# Mutations in an antibody Fv against a CopY/TcrY family repressor

The target is a copper transport repressor of the CopY/TcrY family from Bacillota: MISISTYNLTATTKLIMDYLWDFPEGTSFREIYKHFTEVKGRDWKRQTLYTYLTILMEQGFLRTEGSRRRTTYIPAISRDAYREFHAKEILEDAYDNSLVKFVTAYAKSDNITKEDADAIIAILNDTVK

The starting Fv, with its heavy chain (HC) and light chain (LC) each numbered sequentially: VH: EVQLVESGGGLVQPGGSLRLSCAASGYTLYYYPMHWVRQAPGKGLEWVGYNLLYLGTTNYNEKFKGRFTISSDKSKNTAYLQMNSLRAEDTAVYYCSRREVQIWADYWGQGTLVTVSS VL: DIQMTQSPSSLSASVGDRVTITCRASQAIYSLLAWYQQKPGKAPKLLIYSASNLQTGVPSRFSGSGSGTDFTLTISSLQPEDFATYYCQELITDILTFGQGTKVEIK

Backbone model:
């Protein structure tokens, strides 16, 4: 179990964010609760979902907007922004901030095609130039 | 043990600027929102805003947008509240605060007094 | 944004009295409400979270109740150290929305 998950999504909080990222303008607690209990079949009480949403707000993945009578839950960062930060954290934690170490480890598993390699080279030439 | 210590308060003239600091110890502030809350003499608590370094997000009470800027420095483990165009009604004790919801702990500094006097 | 309205704004009471403070939210917040105590010159201190759960170290004379929009903080037998200002706060948003406070003074 990883106690450092305060800045990483768990399986459950990732599932919630995957749903919420389809609604960049936000959605209500009622719609989120309906989705997870009626569509996904989770046996959650309202307090359970509120606990997850509160954790997501503490982690900074989620913010709110609204009026006196309505609160809307909105992803604080996009799905793509999360992927970018997550990739940086993985590099730092496991590969000493070395993209070379990461690519070297991944390449040993026969996972890189020539097409991928050419595309990556092109991206790097545009970025580094 | 988590500790928050504000500093930088003092007397300033209307129209002036002041930067408050909130030094955090006992945890890494990079990963958690740091809130600023103020309290005018004899008045209630008023939320100013927060900053979260990890995701680069900041949220402000609309009342203060344009005049106040909240930031943080990872290497110093310190949050900042930059206040510009100060007015008499900005006279208050300013607190920094962090909550850890999973264990229901909240952490507050001792506060730093800002006095804006003509 | 949610509005939190406390009542009364102030009250006077004697040691041993039962004190009741109310808080109303402008929308349903279920049980997601905190109560704070603040003494002069000090930062606020969390007393109760999730409407009714006492924080570690808080005396049992403090209790909270309510759900939905209407909440109550009760001090069953007021002690000298309980003369302070009390605030409610909603717990459903990413910002900090406090009630205006209730000052409890010695009679």
């Amino acid at each position: 179990m990883i106690s450092i998950s305060t800045y990483n999504l768990t399986a459950t909080t990732k599932l919630i964010m995957d749903y919420l990222w389809d609604f960049p303008e936000g959605t209500s607690f009622r719609e989120i609760y309906k989705h997870f209990t009626e569509v996904k079949g989770r046996d959650w009480k309202r307090q359970t979902l509120y606990t997850y949403l509160t954790i997501l707000m503490e982690q900074g993945f989620l913010r709110t907007e609204g009026s006196r009578r309505r609160t809307t839950y909105i992803p604080a960062i996009s799905r793509d922004a999360y992927r970018e930060f997550h990739a940086k954290e993985i590099l730092e934690d496991a590969y000493d901030n070395s993209l070379v170490k990461f690519v070297t480890a991944y390449a040993k598993s026969d996972n890189i095609t020539k097409e991928d390699a050419d595309a990556i080279i092109a991206i790097l030439n545009d970025t580094v130039k | 043990e988590v500790q928050l210590v504000e500093s930088g308060g003092g007397l300033v003239q209307p129209g002036g600027s002041l930067r408050l600091s909130c030094a955090a110890s006992g945890y890494t502030l990079y990963y958690y929102p740091m809130h600023w809350v103020r309290q005018a003499p004899g008045k209630g608590l008023e939320w100013v805003g927060y900053n979260l370094l990890y995701l680069g997000t900041t949220n402000y009470n609309e009342k203060f947008k344009g005049r106040f800027t909240i930031s943080s420095d990872k290497s110093k483990n310190t949050a900042y509240l930059q206040m510009n165009s100060l007015r008499a009604e900005d006279t208050a004790v300013y607190y920094c605060s962090r909550r850890e919801v999973q264990i229901w702990a909240d952490y507050w500094g001792q506060g730093t007094l800002v006095t804006v006097s003509s | 944004d949610i509005q939190m309205t406390q009542s009364p704004s102030s009250l006077s009471a004697s040691v041993g009295d039962r004190v009741t403070i109310t808080c109303r939210a402008s929308q349903a917040i279920y049980s997601l409400l905190a109560w704070y105590q603040q003494k002069p010159g000090k930062a606020p201190k969390l007393l109760i979270y999730s409407a009714s759960n006492l924080q570690t170290g808080v005396p049992s004379r403090f209790s909270g109740s309510g759900s939905g929009t209407d909440f109550t903080l009760t001090i069953s037998s007021l002690q000298p150290e309980d003369f302070a200002t009390y605030y409610c706060q909603e717990l459903i948003t990413d910002i900090l929305t406090f009630g205006q406070g209730t000052k409890v003074e010695i009679k």

All structures and binding effects described here come from computation rather than measurement.

Trial 1. HC Y31M is predicted to weaken binding greatly. In the starting design, this CDR-H1 tyrosine rests against target Y7; with methionine, the Fv cannot be placed reliably on the target. A flexible, unbranched side chain may be a poor partner for the target's ring. The starting design remains the parent sequence.

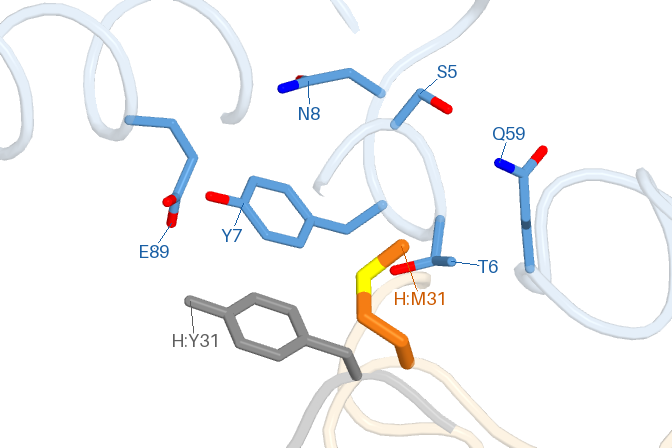
HC Y31M overlaid on the parent pose near target T6, Y7 and N8, with the old side chain gray, the new one orange and target residues blue. These views use one predicted model apiece and draw its polar contacts as dashes; the description keeps to bonds found in a majority of the models.

Trial 2. With HC V101N, the modelled interaction gets much weaker. The CDR-H3 valine lies against target T54 and E58 and hydrogen-bonds to E58 through its backbone. The variant has no dependable binding mode, possibly because a polar amide is costly to bury where valine offers a nonpolar surface. Valine is retained.

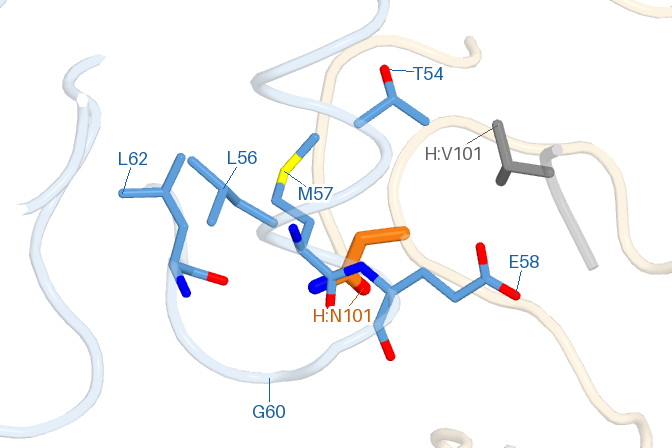
HC V101N overlaid on the parent pose near target T54, M57 and E58.

Trial 3. HC Y32F comes out ahead in the prediction. The CDR-H1 tyrosine hydrogen-bonds to target T6, whereas phenylalanine gives up that bond and nestles against target I2, T6 and Y7. Elsewhere, HC Y54 gains a hydrogen bond to target N8, and HC T57 meets target A76. Removing the hydroxyl appears to let the ring fit the target's N-terminal segment more closely. This variant becomes the parent sequence.

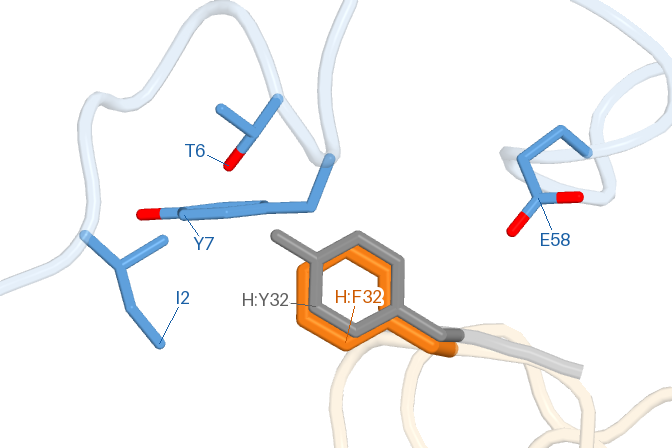
HC Y32F with target I2, T6, Y7 and E58.

Trial 4. The LC Y30F/I95Y variant is expected to be a far weaker binder. In the parent sequence, LC Y30 in CDR-L1 leans on target R46 and Y50, while LC I95 in CDR-L3 has no consistent partner. No reliable complex emerges, and this trial alone cannot separate the lost hydroxyl from the added bulk. The pair is discarded.

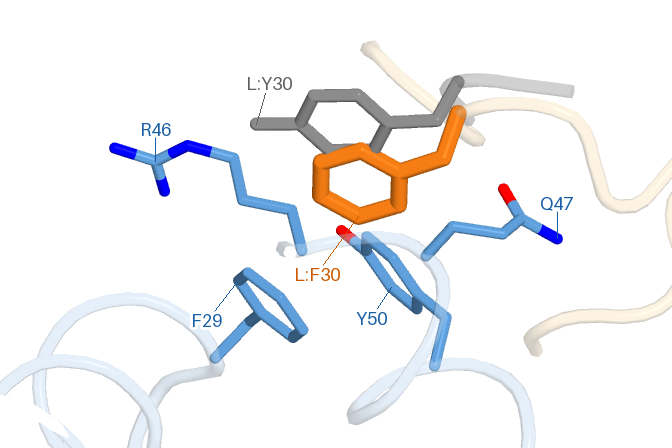
LC Y30F overlaid on the parent pose near target F29, R46, Q47 and Y50.

Trial 5. LC I95Y alone leaves predicted binding about the same. The tyrosine reaches target T64, a contact that isoleucine lacks, while HC T57 loses its contact with target A76. The setback in trial 4 therefore seems to arise from LC Y30F or from the combination. The parent sequence is unchanged.

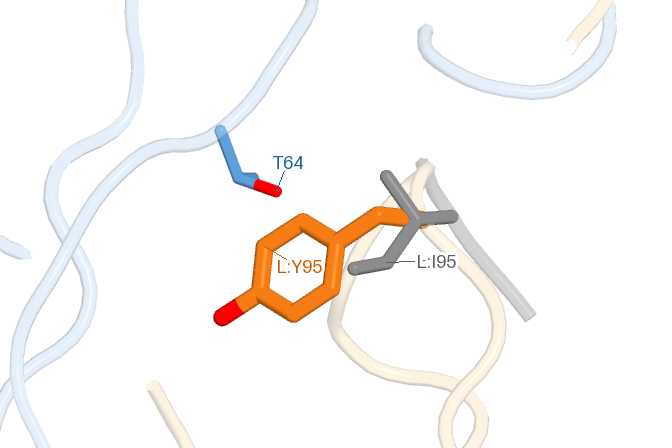
LC I95Y with target T64.

Trial 6. HC T28N/LC I92V comes out behind in the prediction. HC position 28, in CDR-H1, has no steady contact before or after. In CDR-L3, valine preserves isoleucine's packing against target Y50 and its backbone hydrogen bond to target Y73. The bond between HC Y54 and target N8 disappears, but contacts at the mutated sites do not explain the result. Neither mutation is kept.

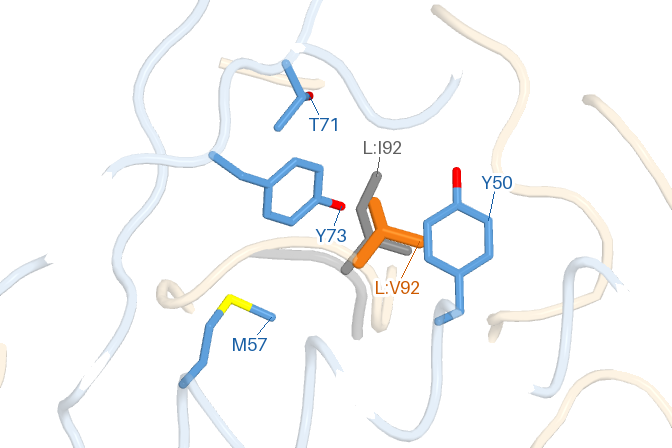
LC I92V with target Y50, M57, T71 and Y73.

Trial 7. HC L52S makes the modelled interaction much weaker. The CDR-H2 leucine covers target G60, where the absence of a side chain lets a partner approach the backbone. The serine variant has no well-defined pose, suggesting that a small polar residue cannot fill this space or support the loop. Leucine stays.

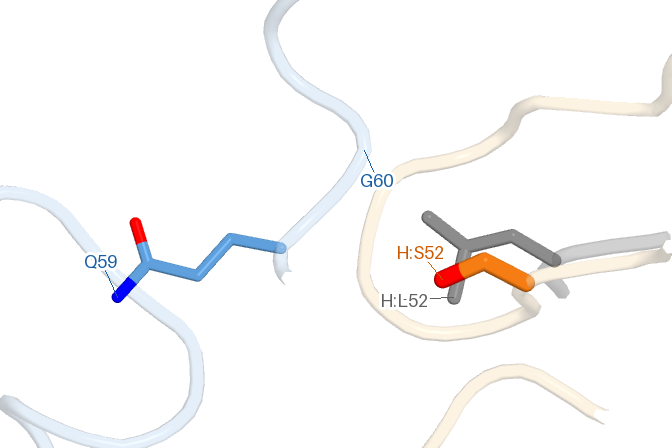
HC L52S overlaid on the parent pose near target Q59 and G60.

Trial 8. HC R98Y/LC L91Y is predicted to weaken binding sharply. In the parent sequence, HC R98 in CDR-H3 makes no steady target contact, and LC L91 in CDR-L3 hydrogen-bonds to target T54 through its backbone. The variant's placement is uncertain. Either new ring could disturb the arrangement of these loops, and neither is carried forward.

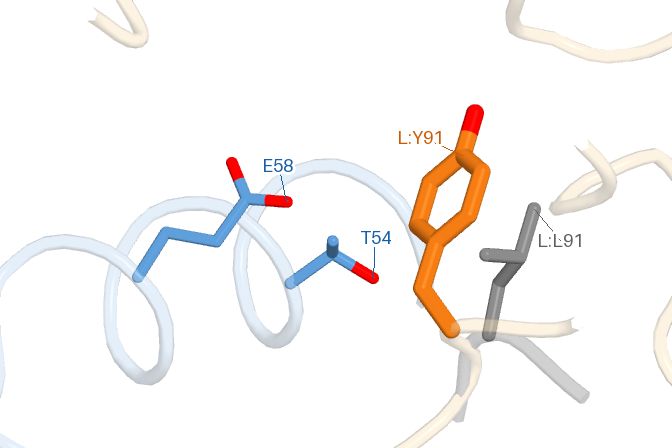
LC L91Y with target T54 and E58.

Trial 9. LC Y30V/S31V falls far behind in the prediction. Before mutation, LC Y30 contacts target R46 and Y50, and its CDR-L1 neighbour LC S31 only grazes target Q47. The variant yields no trustworthy complex. Valine may be too short to replace the ring, or two adjacent β-branched residues may strain the loop. The parent sequence stands.

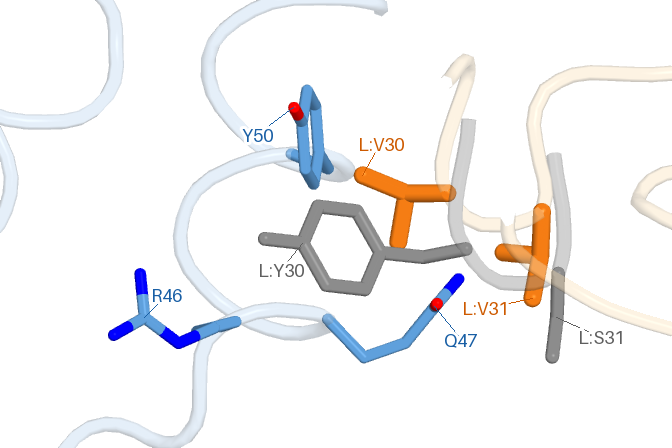
LC Y30V/S31V overlaid on the parent pose near target R46, Q47 and Y50.

Trial 10. With LC L32V/T93W, the Fv is expected to be a much weaker binder. LC L32 in CDR-L1 sits against target Q47 and Y50, and LC T93 in CDR-L3 against target T64. The variant does not settle into a clear pose. Lost reach at the first site or crowding by tryptophan at the second could be responsible. Both mutations are dropped.

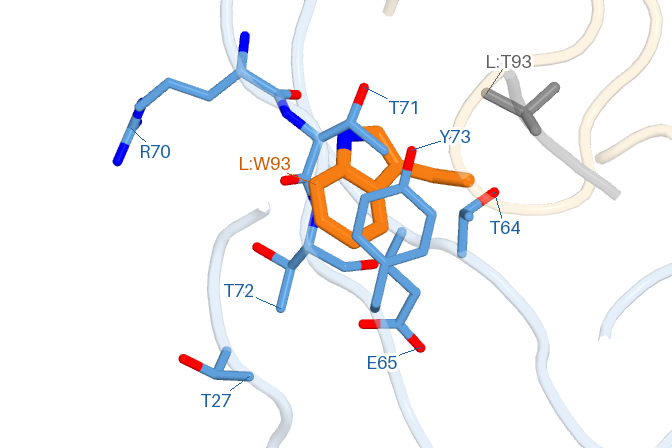
LC T93W overlaid on the parent pose near target T64, T71 and Y73.

Trial 11. The modelled interaction gets far weaker with HC F32Q/R99K. The mutations remove the ring that contacts target I2, T6 and Y7, along with a CDR-H3 arginine that brushes target E58. New contacts cannot be assigned with confidence. A cost from lost nonpolar packing would agree with trial 3, although the lysine may also contribute. The pair is not kept.

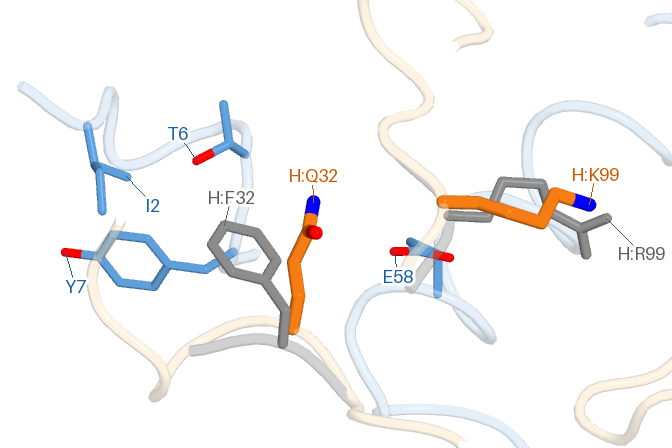
HC F32Q/R99K overlaid on the parent pose near target I2, T6, Y7 and E58.

Trial 12. HC R98P is predicted to weaken binding severely. The arginine has no steady target partner, so direct contacts do not explain why the variant lacks a reliable pose. Both substitutions at this site occur in poorly faring variants, which suggests that arginine helps shape the base of CDR-H3. It remains in the parent sequence.

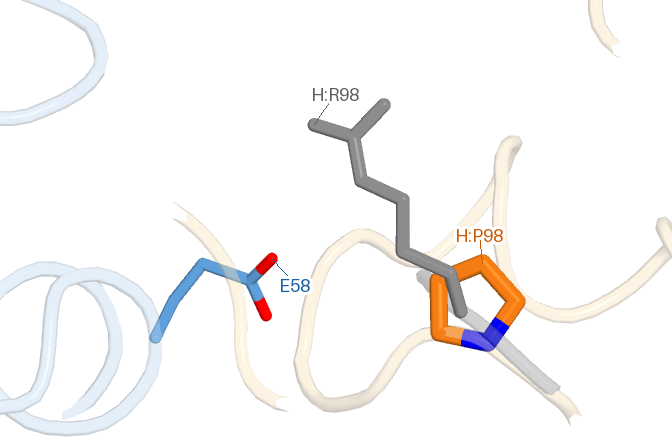
HC R98P overlaid on the parent pose near target E58.

Trial 13. HC Y54R/LC Y30F is predicted to strengthen binding. In CDR-H2, arginine keeps the tyrosine's contact with target Y7 and hydrogen bond to N8. It adds a hydrogen bond to the target Y7 backbone, packing against F85 and a salt bridge with E89. LC F30 still meets target Y50 but loses R46. Elsewhere, HC R98 forms a salt bridge with target E58, and HC V101 gains contact with target I55 and a backbone hydrogen bond to E58. HC T57 loses its packing against target A76, and LC L91 its bond to target T54. Arginine's long, positively charged side chain plausibly suits this aromatic and acidic patch, though neither mutation is tested alone. Both enter the parent sequence.

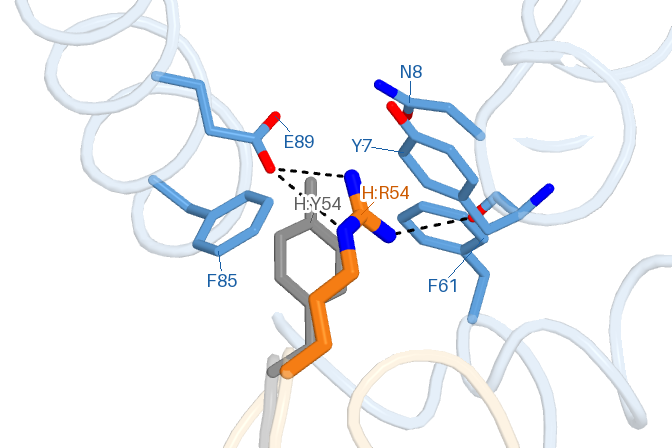
HC Y54R with target Y7, N8, F85 and E89.

Trial 14. HC Y31K/LC L32I gives what is expected to be a weaker binder. Lysine keeps contact with target Y7 and adds a hydrogen bond to it, but loses target I2. LC I32 meets target Y50 as leucine does. HC F32 gains contact with target Y7, while HC V101 loses target I55. As with methionine, a flexible chain may suit HC position 31 poorly, but the LC mutation could share the cost. Neither is retained.

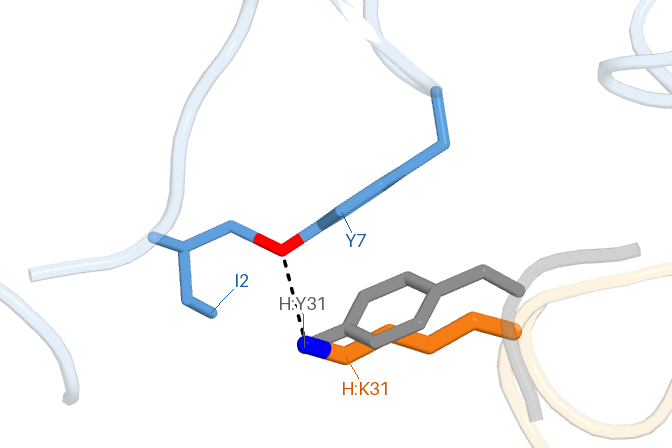
HC Y31K with target I2 and Y7.

Trial 15. HC Y31L/LC L91M comes out about level in the prediction. HC L31 still lies against target Y7, although both it and HC F32 now miss target I2. LC M91, like leucine, only skims target T54. In this pairing, a branched nonpolar side chain seems able to stand in for the ring at HC position 31. The parent sequence stays as it is.

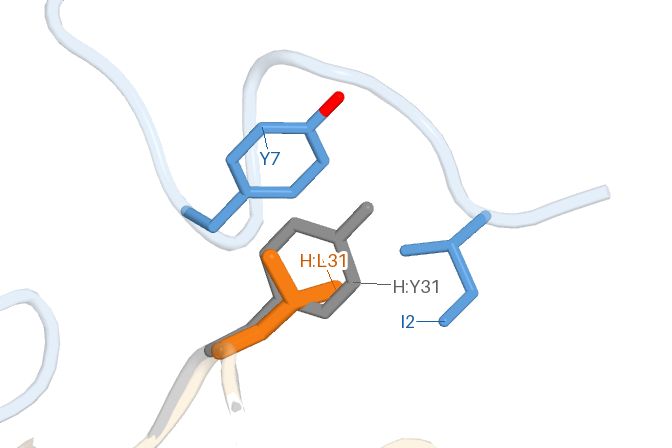
HC Y31L with target I2 and Y7.

Trial 16. HC T57E/LC L91F leaves the modelled interaction much weaker. Both original residues make only glancing contacts, HC T57 in CDR-H2 with target A76 and I77, and LC L91 with target T54. The variant cannot be positioned with confidence. A charge beside a nonpolar patch may be unfavorable, as may a ring at LC position 91, echoing trial 8. The pair is set aside.

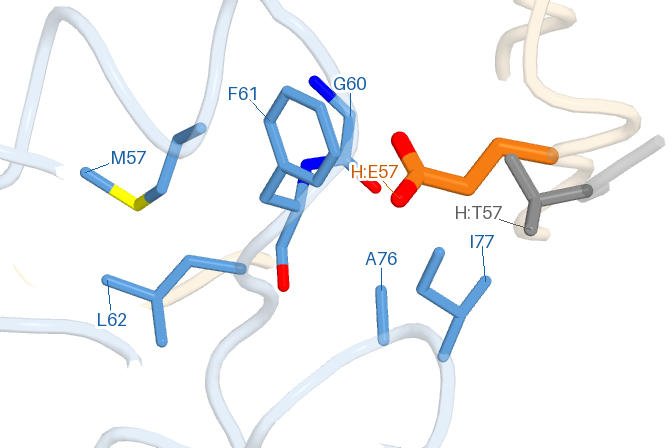
HC T57E overlaid on the parent pose near target F61, A76 and I77.

Trial 17. With HC P33L/E100D, the modelled interaction gets stronger. Leucine in CDR-H1 keeps proline's contact with target E58, while the shorter CDR-H3 acid lightly touches target T6 instead of E58. HC Q102 gains hydrogen bonds to the backbone of target S5 and T6, and HC R54 now packs against target N8. HC L52 loses its contact with target G60, and HC R98 its salt bridge with target E58. The gain may reflect a shift of the loops toward the target's N-terminal segment, and cannot be assigned to either mutation alone. Both are kept.

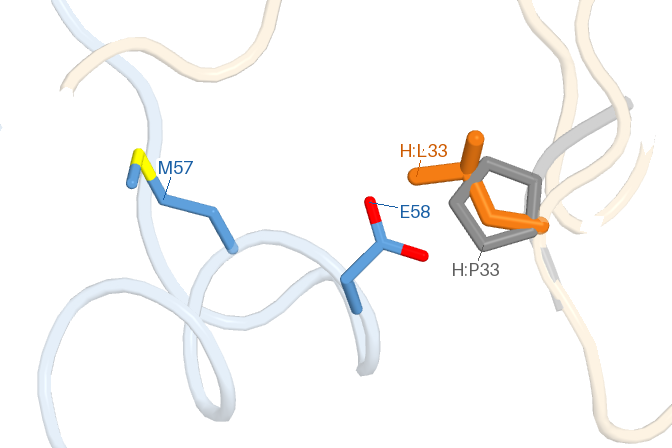
HC P33L with target M57 and E58.

The best design overall carries HC Y32F/P33L/Y54R/E100D and LC Y30F. Its interface is modelled with confidence, and it is expected to be a far stronger binder than the starting Fv.

Its sequence is: VH: EVQLVESGGGLVQPGGSLRLSCAASGYTLYYFLMHWVRQAPGKGLEWVGYNLLRLGTTNYNEKFKGRFTISSDKSKNTAYLQMNSLRAEDTAVYYCSRRDVQIWADYWGQGTLVTVSS VL: DIQMTQSPSSLSASVGDRVTITCRASQAIFSLLAWYQQKPGKAPKLLIYSASNLQTGVPSRFSGSGSGTDFTLTISSLQPEDFATYYCQELITDILTFGQGTKVEIK

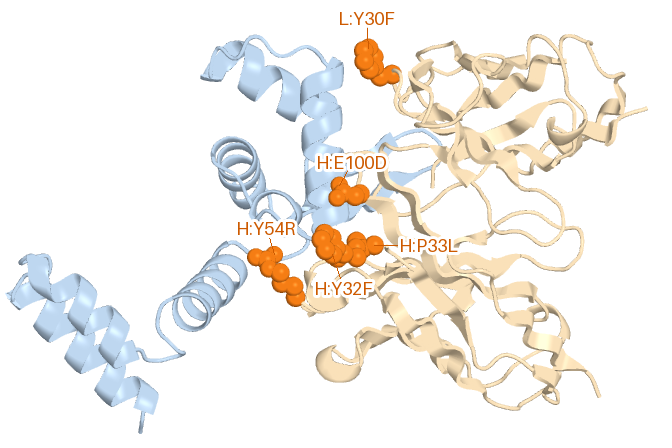
The final complex, with the target pale blue, the binder pale orange and side chains that differ from the start as orange spheres.

Against target I2, T6 and Y7, the predictions favor nonpolar packing: phenylalanine at HC 32 and tyrosine at HC 31, where leucine also appears tolerable. They favor arginine at HC 54, which spans target Y7, N8 and E89, as well as leucine at HC 33 and aspartate at HC 100, although each of these three is tested only in a pair. HC V101 supplies a compact nonpolar surface for target T54, I55 and E58 on the central helix. HC R99 pairs with target E58 in the final model, HC Q102 hydrogen-bonds to the target's N-terminal backbone, and HC L55 covers target G60, F61, I77 and F85.

On the LC, the favored design surrounds target Y50 with a ring at position 30 and aliphatic side chains at 32 and 92, and keeps a small residue at 93. Polar LC D1, Q3, S26, Q27 and D94 form hydrogen bonds along target T64 to T71, though no trial varies them.

The predictions disfavor methionine at HC 31, serine at HC 52, proline at HC 98 and asparagine at HC 101. Paired mutations argue less firmly against rings at LC 91 or HC 98, tryptophan at LC 93, valines at LC 30 to 32, lysine at HC 31, glutamine at HC 32 and an acid at HC 57.